A serine on a helix of the target, an MxaD family protein from a Cellvibrionales bacterium, offered a polar foothold amid methionines and other greasy side chains. A helical minibinder of 69 residues was varied against this site. Every structure and outcome here reflects a computer's prediction, and none was measured in a laboratory.

Target: MVELTVIRNISASIDTVWAVLDDYGNLSWIPGADNVEVIGEGVGMTRRLHMPGLDSPIDETLTAKDIAAKTFSYTIPKNAVIPFDDYNATVSVTGDGGSATVNWYCSFDQGDVPEADAKSMIEGSYTMMLDALADKLEA

Starting binder: SEEEMKELVKELFFFAATGGLLFFRPDVIKEFEEFRKAAREAVKNPDKKSYENLMKHYDKFMKKYKEKQ

A model of the two together, with the target as the first chain:
Amino acid sequence: MVELTVIRNISASIDTVWAVLDDYGNLSWIPGADNVEVIGEGVGMTRRLHMPGLDSPIDETLTAKDIAAKTFSYTIPKNAVIPFDDYNATVSVTGDGGSATVNWYCSFDQGDVPEADAKSMIEGSYTMMLDALADKLEA
Amino acid sequence: SEEEMKELVKELFFFAATGGLLFFRPDVIKEFEEFRKAAREAVKNPDKKSYENLMKHYDKFMKKYKEKQ
Repeated sequence: MVELTVIRNISASIDTVWAVLDDYGNLSWIPGADNVEVIGEGVGMTRRLHMPGLDSPIDETLTAKDIAAKTFSYTIPKNAVIPFDDYNATVSVTGDGGSATVNWYCSFDQGDVPEADAKSMIEGSYTMMLDALADKLEA
Repeated sequence: SEEEMKELVKELFFFAATGGLLFFRPDVIKEFEEFRKAAREAVKNPDKKSYENLMKHYDKFMKKYKEKQ
């Protein structure tokens, strides 16, 4: 089992950052998110991410949300292209009136993948996405 | 066209950002990280050279990934 956390400070209010992330199915804050399908609504809803050149999408299913605490959790159901099991992630927003801190935690069973490689790949993904979020909100 | 290329670069950025969940195999991690770096550069400094470099790394990664599929 691997656990990791990526933390990103964003020069925008907590409410501004949360409003973007709270809209779970809307990934428009990431460049190129035109091929995201939304299935369902509320807890249990899925955002389905299509990748150029790949036949199988990644499904990310919302498992919990606490609006007052500004946190939500999601899982990635196993499919033919996902090399790991039991992926669970939690995103939360904290901070003060002028800035926000996004905490993106996950845990998963990496199978045969070396722990350092698994961490590097997911940390890279979270970092790229949070940098895009910051670019959008700090502009 | 230039507009079509810009949209493709965004799509490849999305792939690079979200695809870390897919590609934990030791034999493709390096190529994926290089693709990811090229995607960040193409968005940061959009020009013909960065777009061509991104396409080159995408093609290299996909070829290697699909050989062991």

That serine, Ser125, hydrogen-bonded to the binder's Arg36 and to the backbone of its Ala17 and Gly20. The binder's first helix and the following loop supplied most of the hydrophobic contact, while its second helix lay along the target's Met121 and Met128. Mutations always refer to the binder, and each trial was built on and compared with the best design so far.

Trial 1 was F14A+R36K+K66L. Phe14 had lain against the target's Ile30, Val36 and Leu49, Arg36 had bonded to Ser125, and Lys66 to the backbone of Gly53. After these mutations, predicted affinity was lower. Alanine reached only Gly32 and Ala33, and the bonds to Ser125 and Gly53 disappeared, so any of the changes could have contributed.

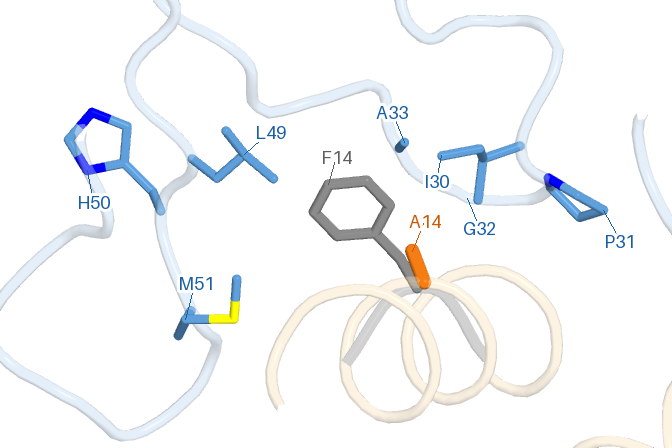
F14A near the target's Ile30, Ala33 and Leu49, with the old side chain gray, the new one orange and target residues blue. Only one of the repeated predictions is pictured each time, with dashes for its possible hydrogen bonds; a bond that most other predictions lack is treated as absent in the text.

Trial 2, F13Y+T18G+F24L, replaced side chains that touched the target's Pro31 and Met128, Leu49 and Met51, and a hydrophobic patch around Phe84, respectively. The modelled consequence was weakened binding. Tyr13 bonded to the backbone of Met128, but Gly18 made only glancing contact and Leu24 covered less of the patch. Lost packing may have outweighed the new bond.

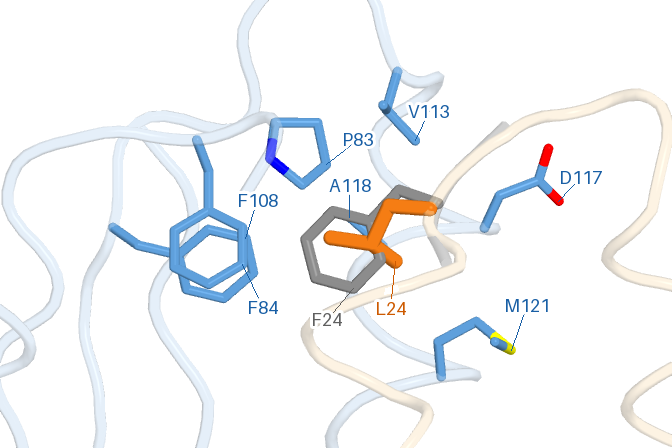
F24L beside the target's Pro83, Phe84 and Met121.

Trial 3 was R40Y+K68R. Arg40 had touched the target's Met128 and formed a salt bridge with Asp131, while Lys68 had no lasting contact. The pair neither helped nor hurt predicted binding and was not kept. Tyr40 stayed against Met128, and the binder's Lys44 paired with the target's Asp135, perhaps offsetting the lost bridge.

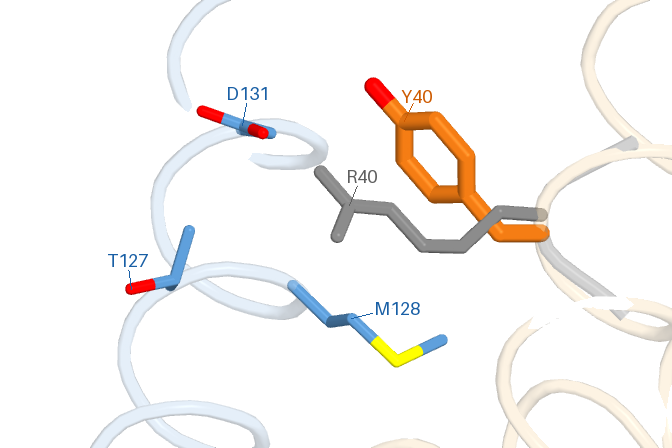
R40Y beside the target's Met128 and Asp131.

Trial 4 combined E11L+F13H+G19K. Phe13 had rested on the target's Ile30, Pro31 and Met128, while Glu11 grazed Gly32 and Gly19 grazed Met51. The modelled binder held the target far less firmly. His13 no longer reached Ile30, Lys19 met Met51 and Leu54, and the binder's Gly20 lost its bond to Ser125. A long, charged side chain among hydrophobic residues may have displaced the helix.

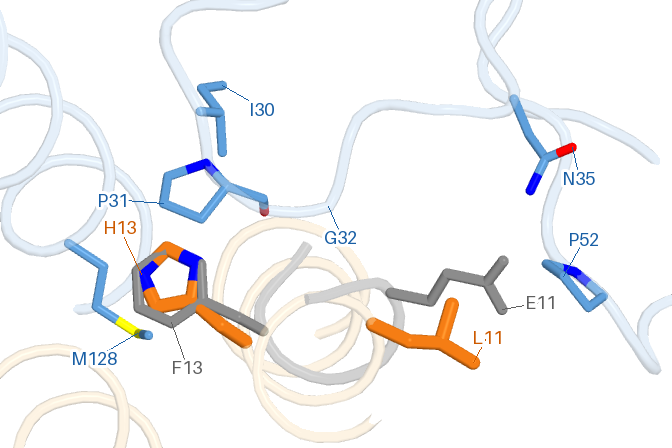
F13H and E11L near the target's Pro31, Gly32 and Met128.

Trial 5 was E11K+R40K, changing the glutamate that brushed the target's Gly32 and Asn35 and the arginine paired with Asp131. Predicted affinity stood above that of the best design so far, and both mutations were carried forward. Lys40 kept only its Met128 contact, but Lys11 formed a salt bridge with the target's Asp34. Trading a negative charge for a positive one near that aspartate was the likelier benefit.

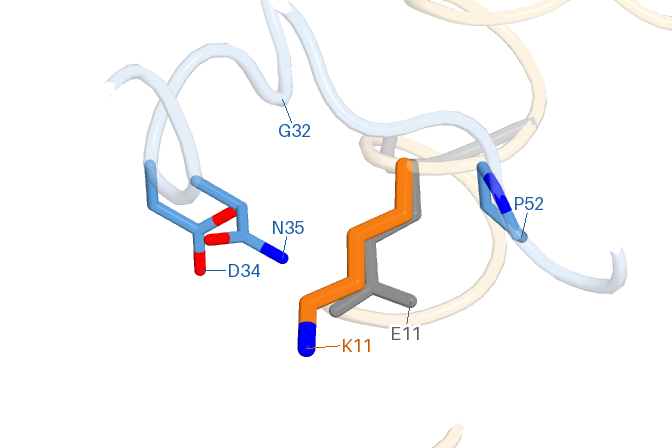
E11K beside the target's Asp34 and Asn35.

Trial 6 made F15L+A17M+F23R. Phe15 had covered the target's Met51, Pro52 and Leu54, Ala17 had sat against Ser125 and Met128, and Phe23 had touched Leu54. So mutated, the binder was expected to bind far less strongly. Leu15 and Arg23 made no lasting contact, while Met17 extended to Ile30 and Met129. Its bulk may have pushed neighboring residues away from the target.

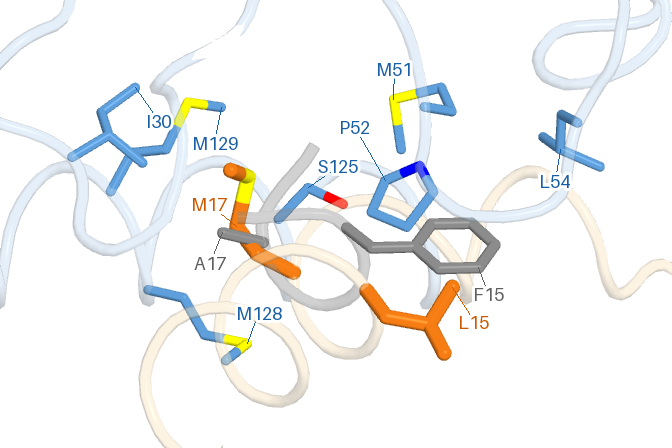
A17M and F15L near the target's Ile30, Met51, Pro52 and Met129.

Trial 7 was F24Q+Y65V. Phe24 had filled the target's patch of Pro83, Phe84, Val113 and Ile122, and Tyr65 had touched Leu54. Afterward, computed affinity was about the same, and neither mutation was retained. Gln24 kept only Pro83 and Val113, and Val65 merely grazed Leu54. The contacts did not explain why so much packing could be spared.

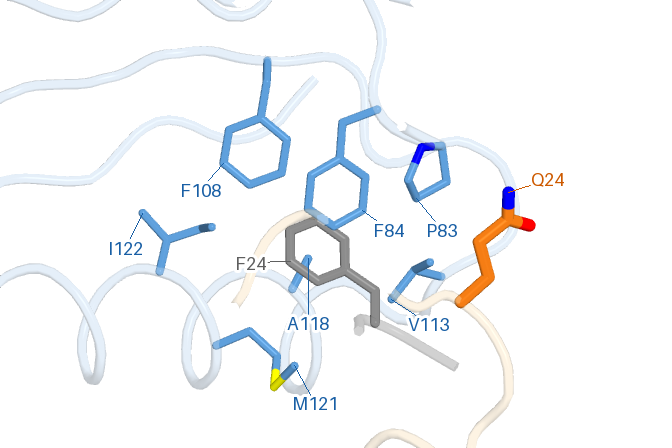
F24Q near the target's Pro83, Phe84 and Val113.

Trial 8, L12M+F14D+F32R, altered residues lying against the target's Pro52, the Ile30 and Leu49 surface, and Met121, respectively. The predicted consequence was greatly weakened binding. The binder could not be placed reliably, so its new contacts were unknown. Burying charges where phenylalanines had been would plausibly be costly.

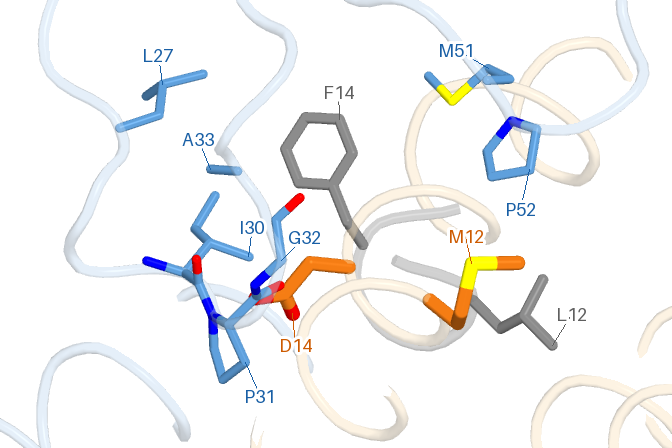
F14D and L12M, laid onto the earlier design's pose, near the target's Ile30, Met51 and Pro52.

Trial 9 was F24Q+F32Y+K40F, at positions touching the target's Phe84 patch, Met121 and Met128. Together they hurt modelled binding, although Gln24 bonded to the backbone of Ala118, Tyr32 bonded to Ser125, and Phe40 lay against Met128 and Asp131. Since F24Q had been tolerated in trial 7, suspicion fell on its companions or on the combination. New hydrogen bonds did not guarantee a gain.

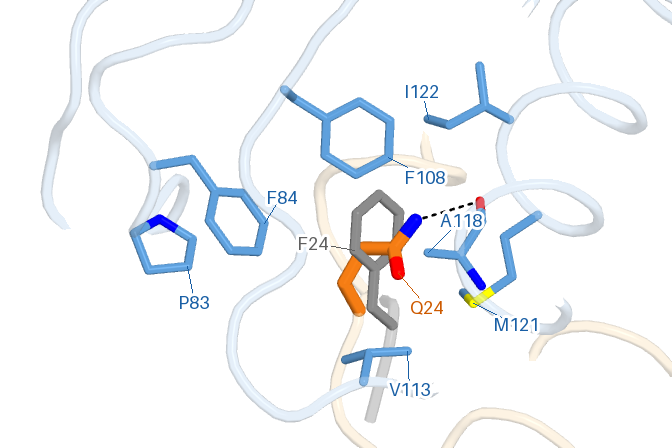
F24Q near the target's Phe84, Ala118 and Met121.

Trial 10 introduced F13Y+T18Y+D27E. Phe13 had touched the target's Ile30, Pro31 and Met128, Thr18 only Leu49, and Asp27 nothing consistently. The binder was predicted to hold the target more firmly, and this became the best design so far. Tyr13 kept Pro31 and Met128, and Glu27 stayed clear. Tyr18 reached Leu49, Met51, Ile58 and Met129 and hydrogen-bonded to Glu60. A ring filling hydrophobic space with its hydroxyl satisfied made T18Y the likeliest contributor, though the binder's Arg25 also gained a salt bridge with the target's Asp112.

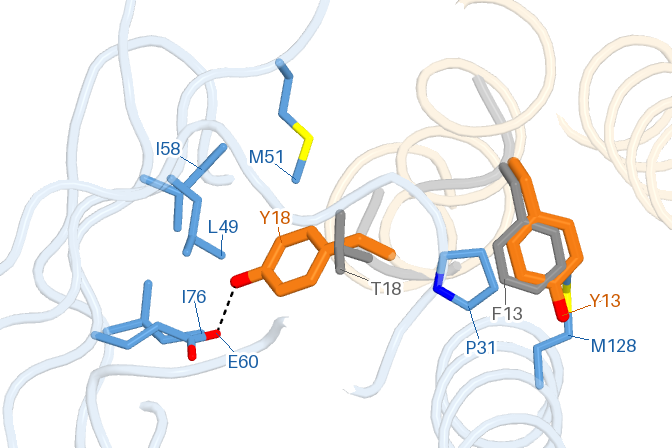
T18Y and F13Y near the target's Pro31, Leu49, Glu60 and Met128.

Trial 11 was L22F+R25Y+R36A. Leu22 had touched the target's Ile58, Arg25 had paired with Asp112, and Arg36 had bonded to Ser125. Computed affinity fell far below that of the best design so far. Phe22 spread onto Met51, Leu54, Val81 and Ile82, but both arginines' polar links vanished and the binder's Tyr18 lost Ile58. Crowding, the missing bonds or both could have been responsible.

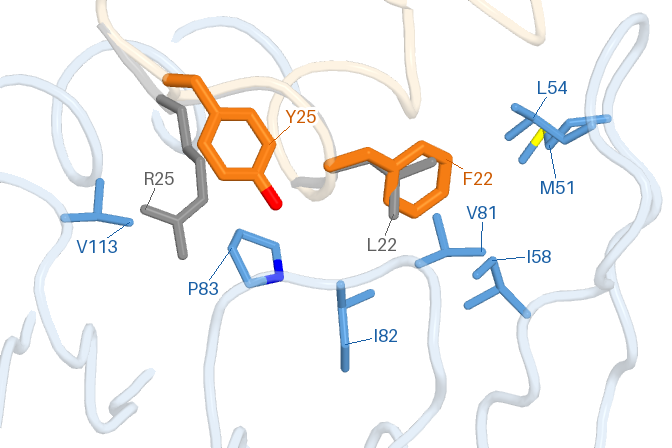
L22F and R25Y near the target's Ile58, Val81, Pro83 and Val113.

Trial 12 made F14W+R25A+R36P. Phe14 had rested on the target's Ile30 and Met51, and the arginines had engaged Asp112 and Ser125. This variant was expected to bind much less strongly. Trp14 reached farther, to Leu27, Val36 and Leu49, but the arginines' bonds were gone, and proline may have distorted the second helix. Tryptophan's own effect could not be separated.

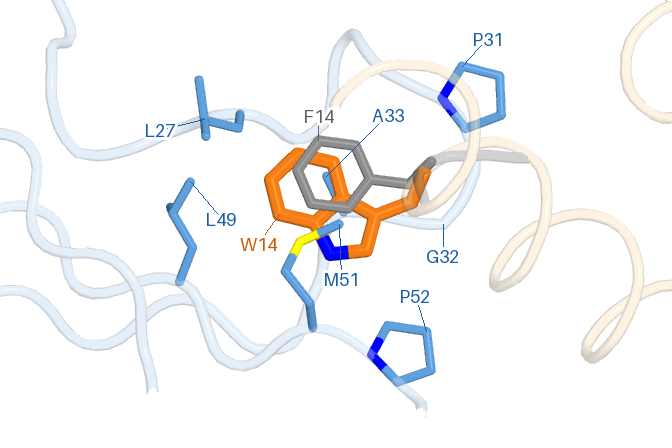
F14W near the target's Leu27, Ala33 and Leu49.

Trial 13 was L12M+R36K+Y58K. Leu12 had touched the target's Pro52, Arg36 had engaged Ser125 and Met128, and Tyr58 had grazed Pro52 and Gly53. After these mutations, predicted affinity was much lower. Met12 kept its contact, Lys58 had none, and Lys36 touched Met128 without bonding to Ser125. Positive charge alone apparently did not replace arginine, although losing Tyr58 might also have unsettled the binder's fold.

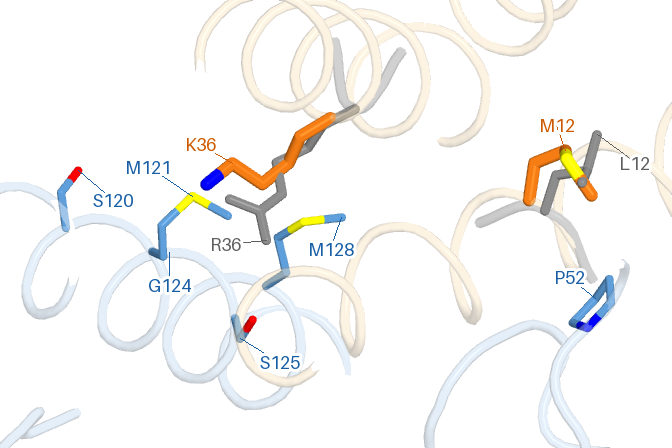
R36K and L12M near the target's Pro52, Ser125 and Met128.

Trial 14 combined F15V+Y18H+R36Y. Phe15 had covered the target's Met51, Pro52 and Leu54, Tyr18 had bonded to Glu60, and Arg36 to Ser125. The modelled consequence was sharply weakened binding. Val15 kept only Pro52, His18 fell short of Ile58 and Glu60, and Tyr36 bonded to the backbone of Gly124 instead. Reduced packing and lost polar anchors probably added up.

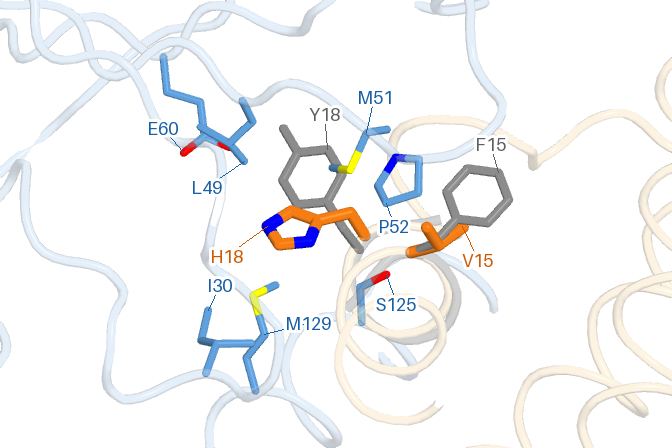
Y18H and F15V near the target's Met51, Pro52 and Glu60.

Trial 15 was F15L+F24M+D47S. Phe15 had lain over the target's Met51, Pro52 and Leu54, Phe24 had occupied the Phe84 patch, and Asp47 lacked a lasting contact. These mutations helped predicted binding and were carried forward. Leu15 held Met51 and Pro52, Met24 matched the ring's contacts, and Ser47 stayed clear. The binder's Leu21 and Leu22 gained Phe84 and Val81, perhaps because flexible methionine let them settle. F15L had also appeared in trial 6, so that loss probably depended on context.

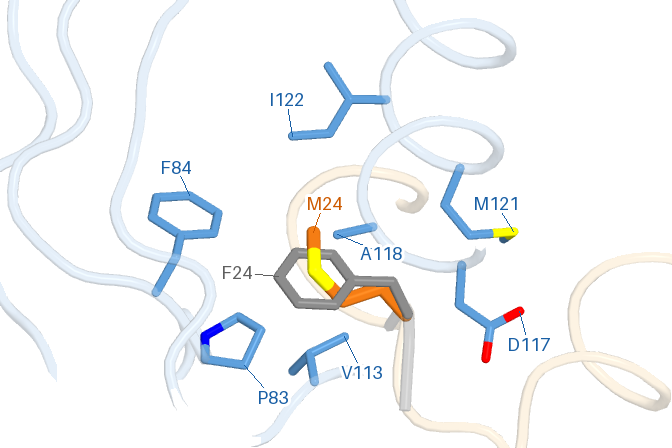
F24M near the target's Phe84, Val113 and Ile122.

Trial 16 made A16I+G20S+L21T. Ala16 had grazed the target's Met128, Gly20 had bonded to Ser125, and Leu21 had nestled among Phe84, Tyr87 and Ile122. The modelled binder held the target far less firmly. Ile16 met Met128 and Ser20 added a bond to Ser125, but Thr21 lost Tyr87 and Ile122. A smaller, polar residue likely suited that hollow poorly, and position 20 may have lacked room for a side chain.

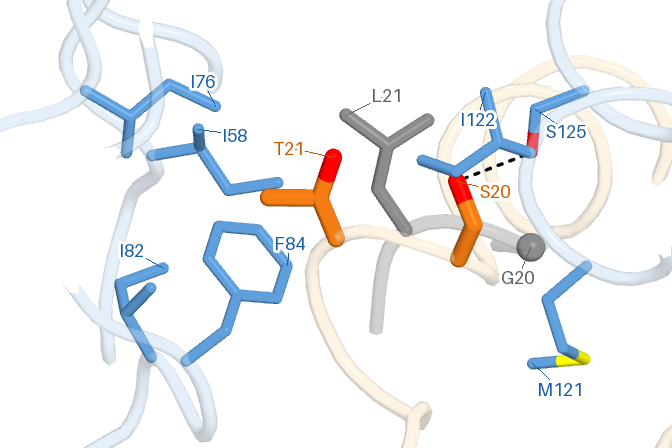
L21T and G20S near the target's Phe84, Ile122 and Ser125.

Trial 17 was K10V+K11R+L22I. Lys10 had touched the target's Pro31, Lys11 had paired with Asp34, and Leu22 had met Ile58 and Val81. Predicted affinity stood roughly level with that of the best design so far, which stayed in place. Val10 shifted to Gly32, while Arg11 and Ile22 kept their predecessors' partners, as expected of conservative swaps.

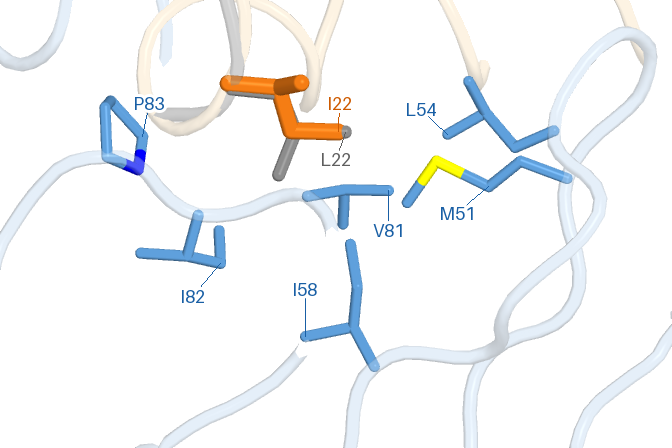
L22I beside the target's Ile58 and Val81.

Trial 18 combined K11E+Y18L+E33F. Lys11 had paired with the target's Asp34, Tyr18 had reached Glu60, and Glu33 had touched Met121. This variant was predicted to bind far less strongly. Glu11 put a like charge near Asp34, Leu18 kept only Leu49 and Met51, and Phe33 added Ser120. Repulsion and a half-filled pocket were plausible causes, consistent with trials 5 and 10.

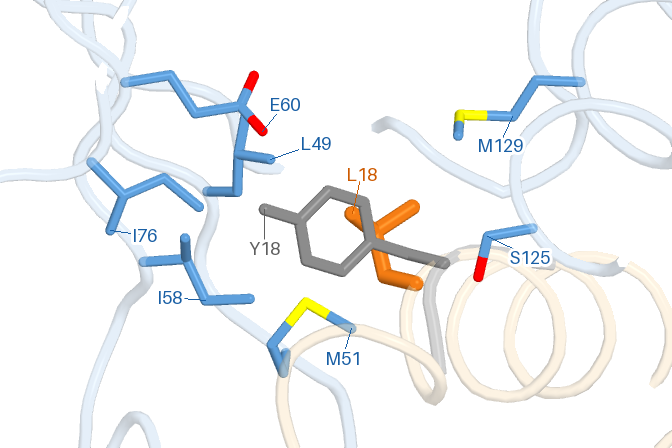
Y18L near the target's Leu49, Met51 and Glu60.

The best design overall came from trial 15 and carried E11K+F13Y+F15L+T18Y+F24M+D27E+R40K+D47S. Its predicted binding was far better than that of the start, and its interface was modelled with confidence.

Final binder: SEEEMKELVKKLYFLAAYGGLLFMRPEVIKEFEEFRKAAKEAVKNPSKKSYENLMKHYDKFMKKYKEKQ

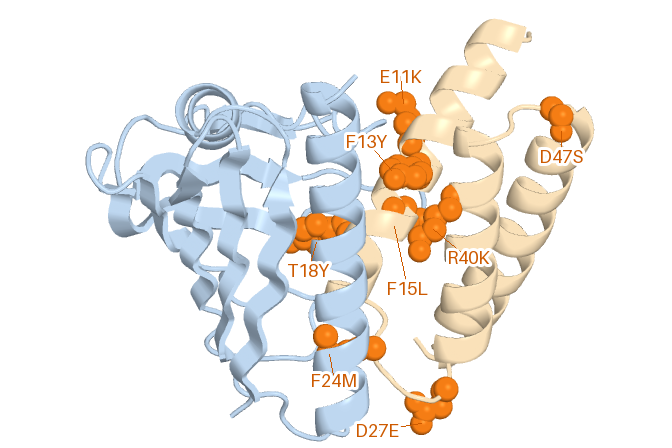
The final complex, with the target pale blue, the binder pale orange and side chains differing from the start shown as orange spheres.

No mutation was tested alone, so the preferences remained inferences. The predictions favored tyrosine at binder position 18, spanning the target's hydrophobic pocket to Glu60, and lysine or arginine at 11, facing Asp34. They favored aromatic residues at 13 and 14 against the Ile30 loop, leucine at 21, and medium-sized hydrophobic residues at 15, 22 and 24, though 24 showed some tolerance. Around the target's Ser125, they favored small residues at binder positions 17 and 20 and arginine at 36, with another arginine at 25 for Asp112. They argued against negative charge at 11, charges on the hydrophobic face, shorter side chains at 18, and extra bulk that came at the expense of existing polar bonds.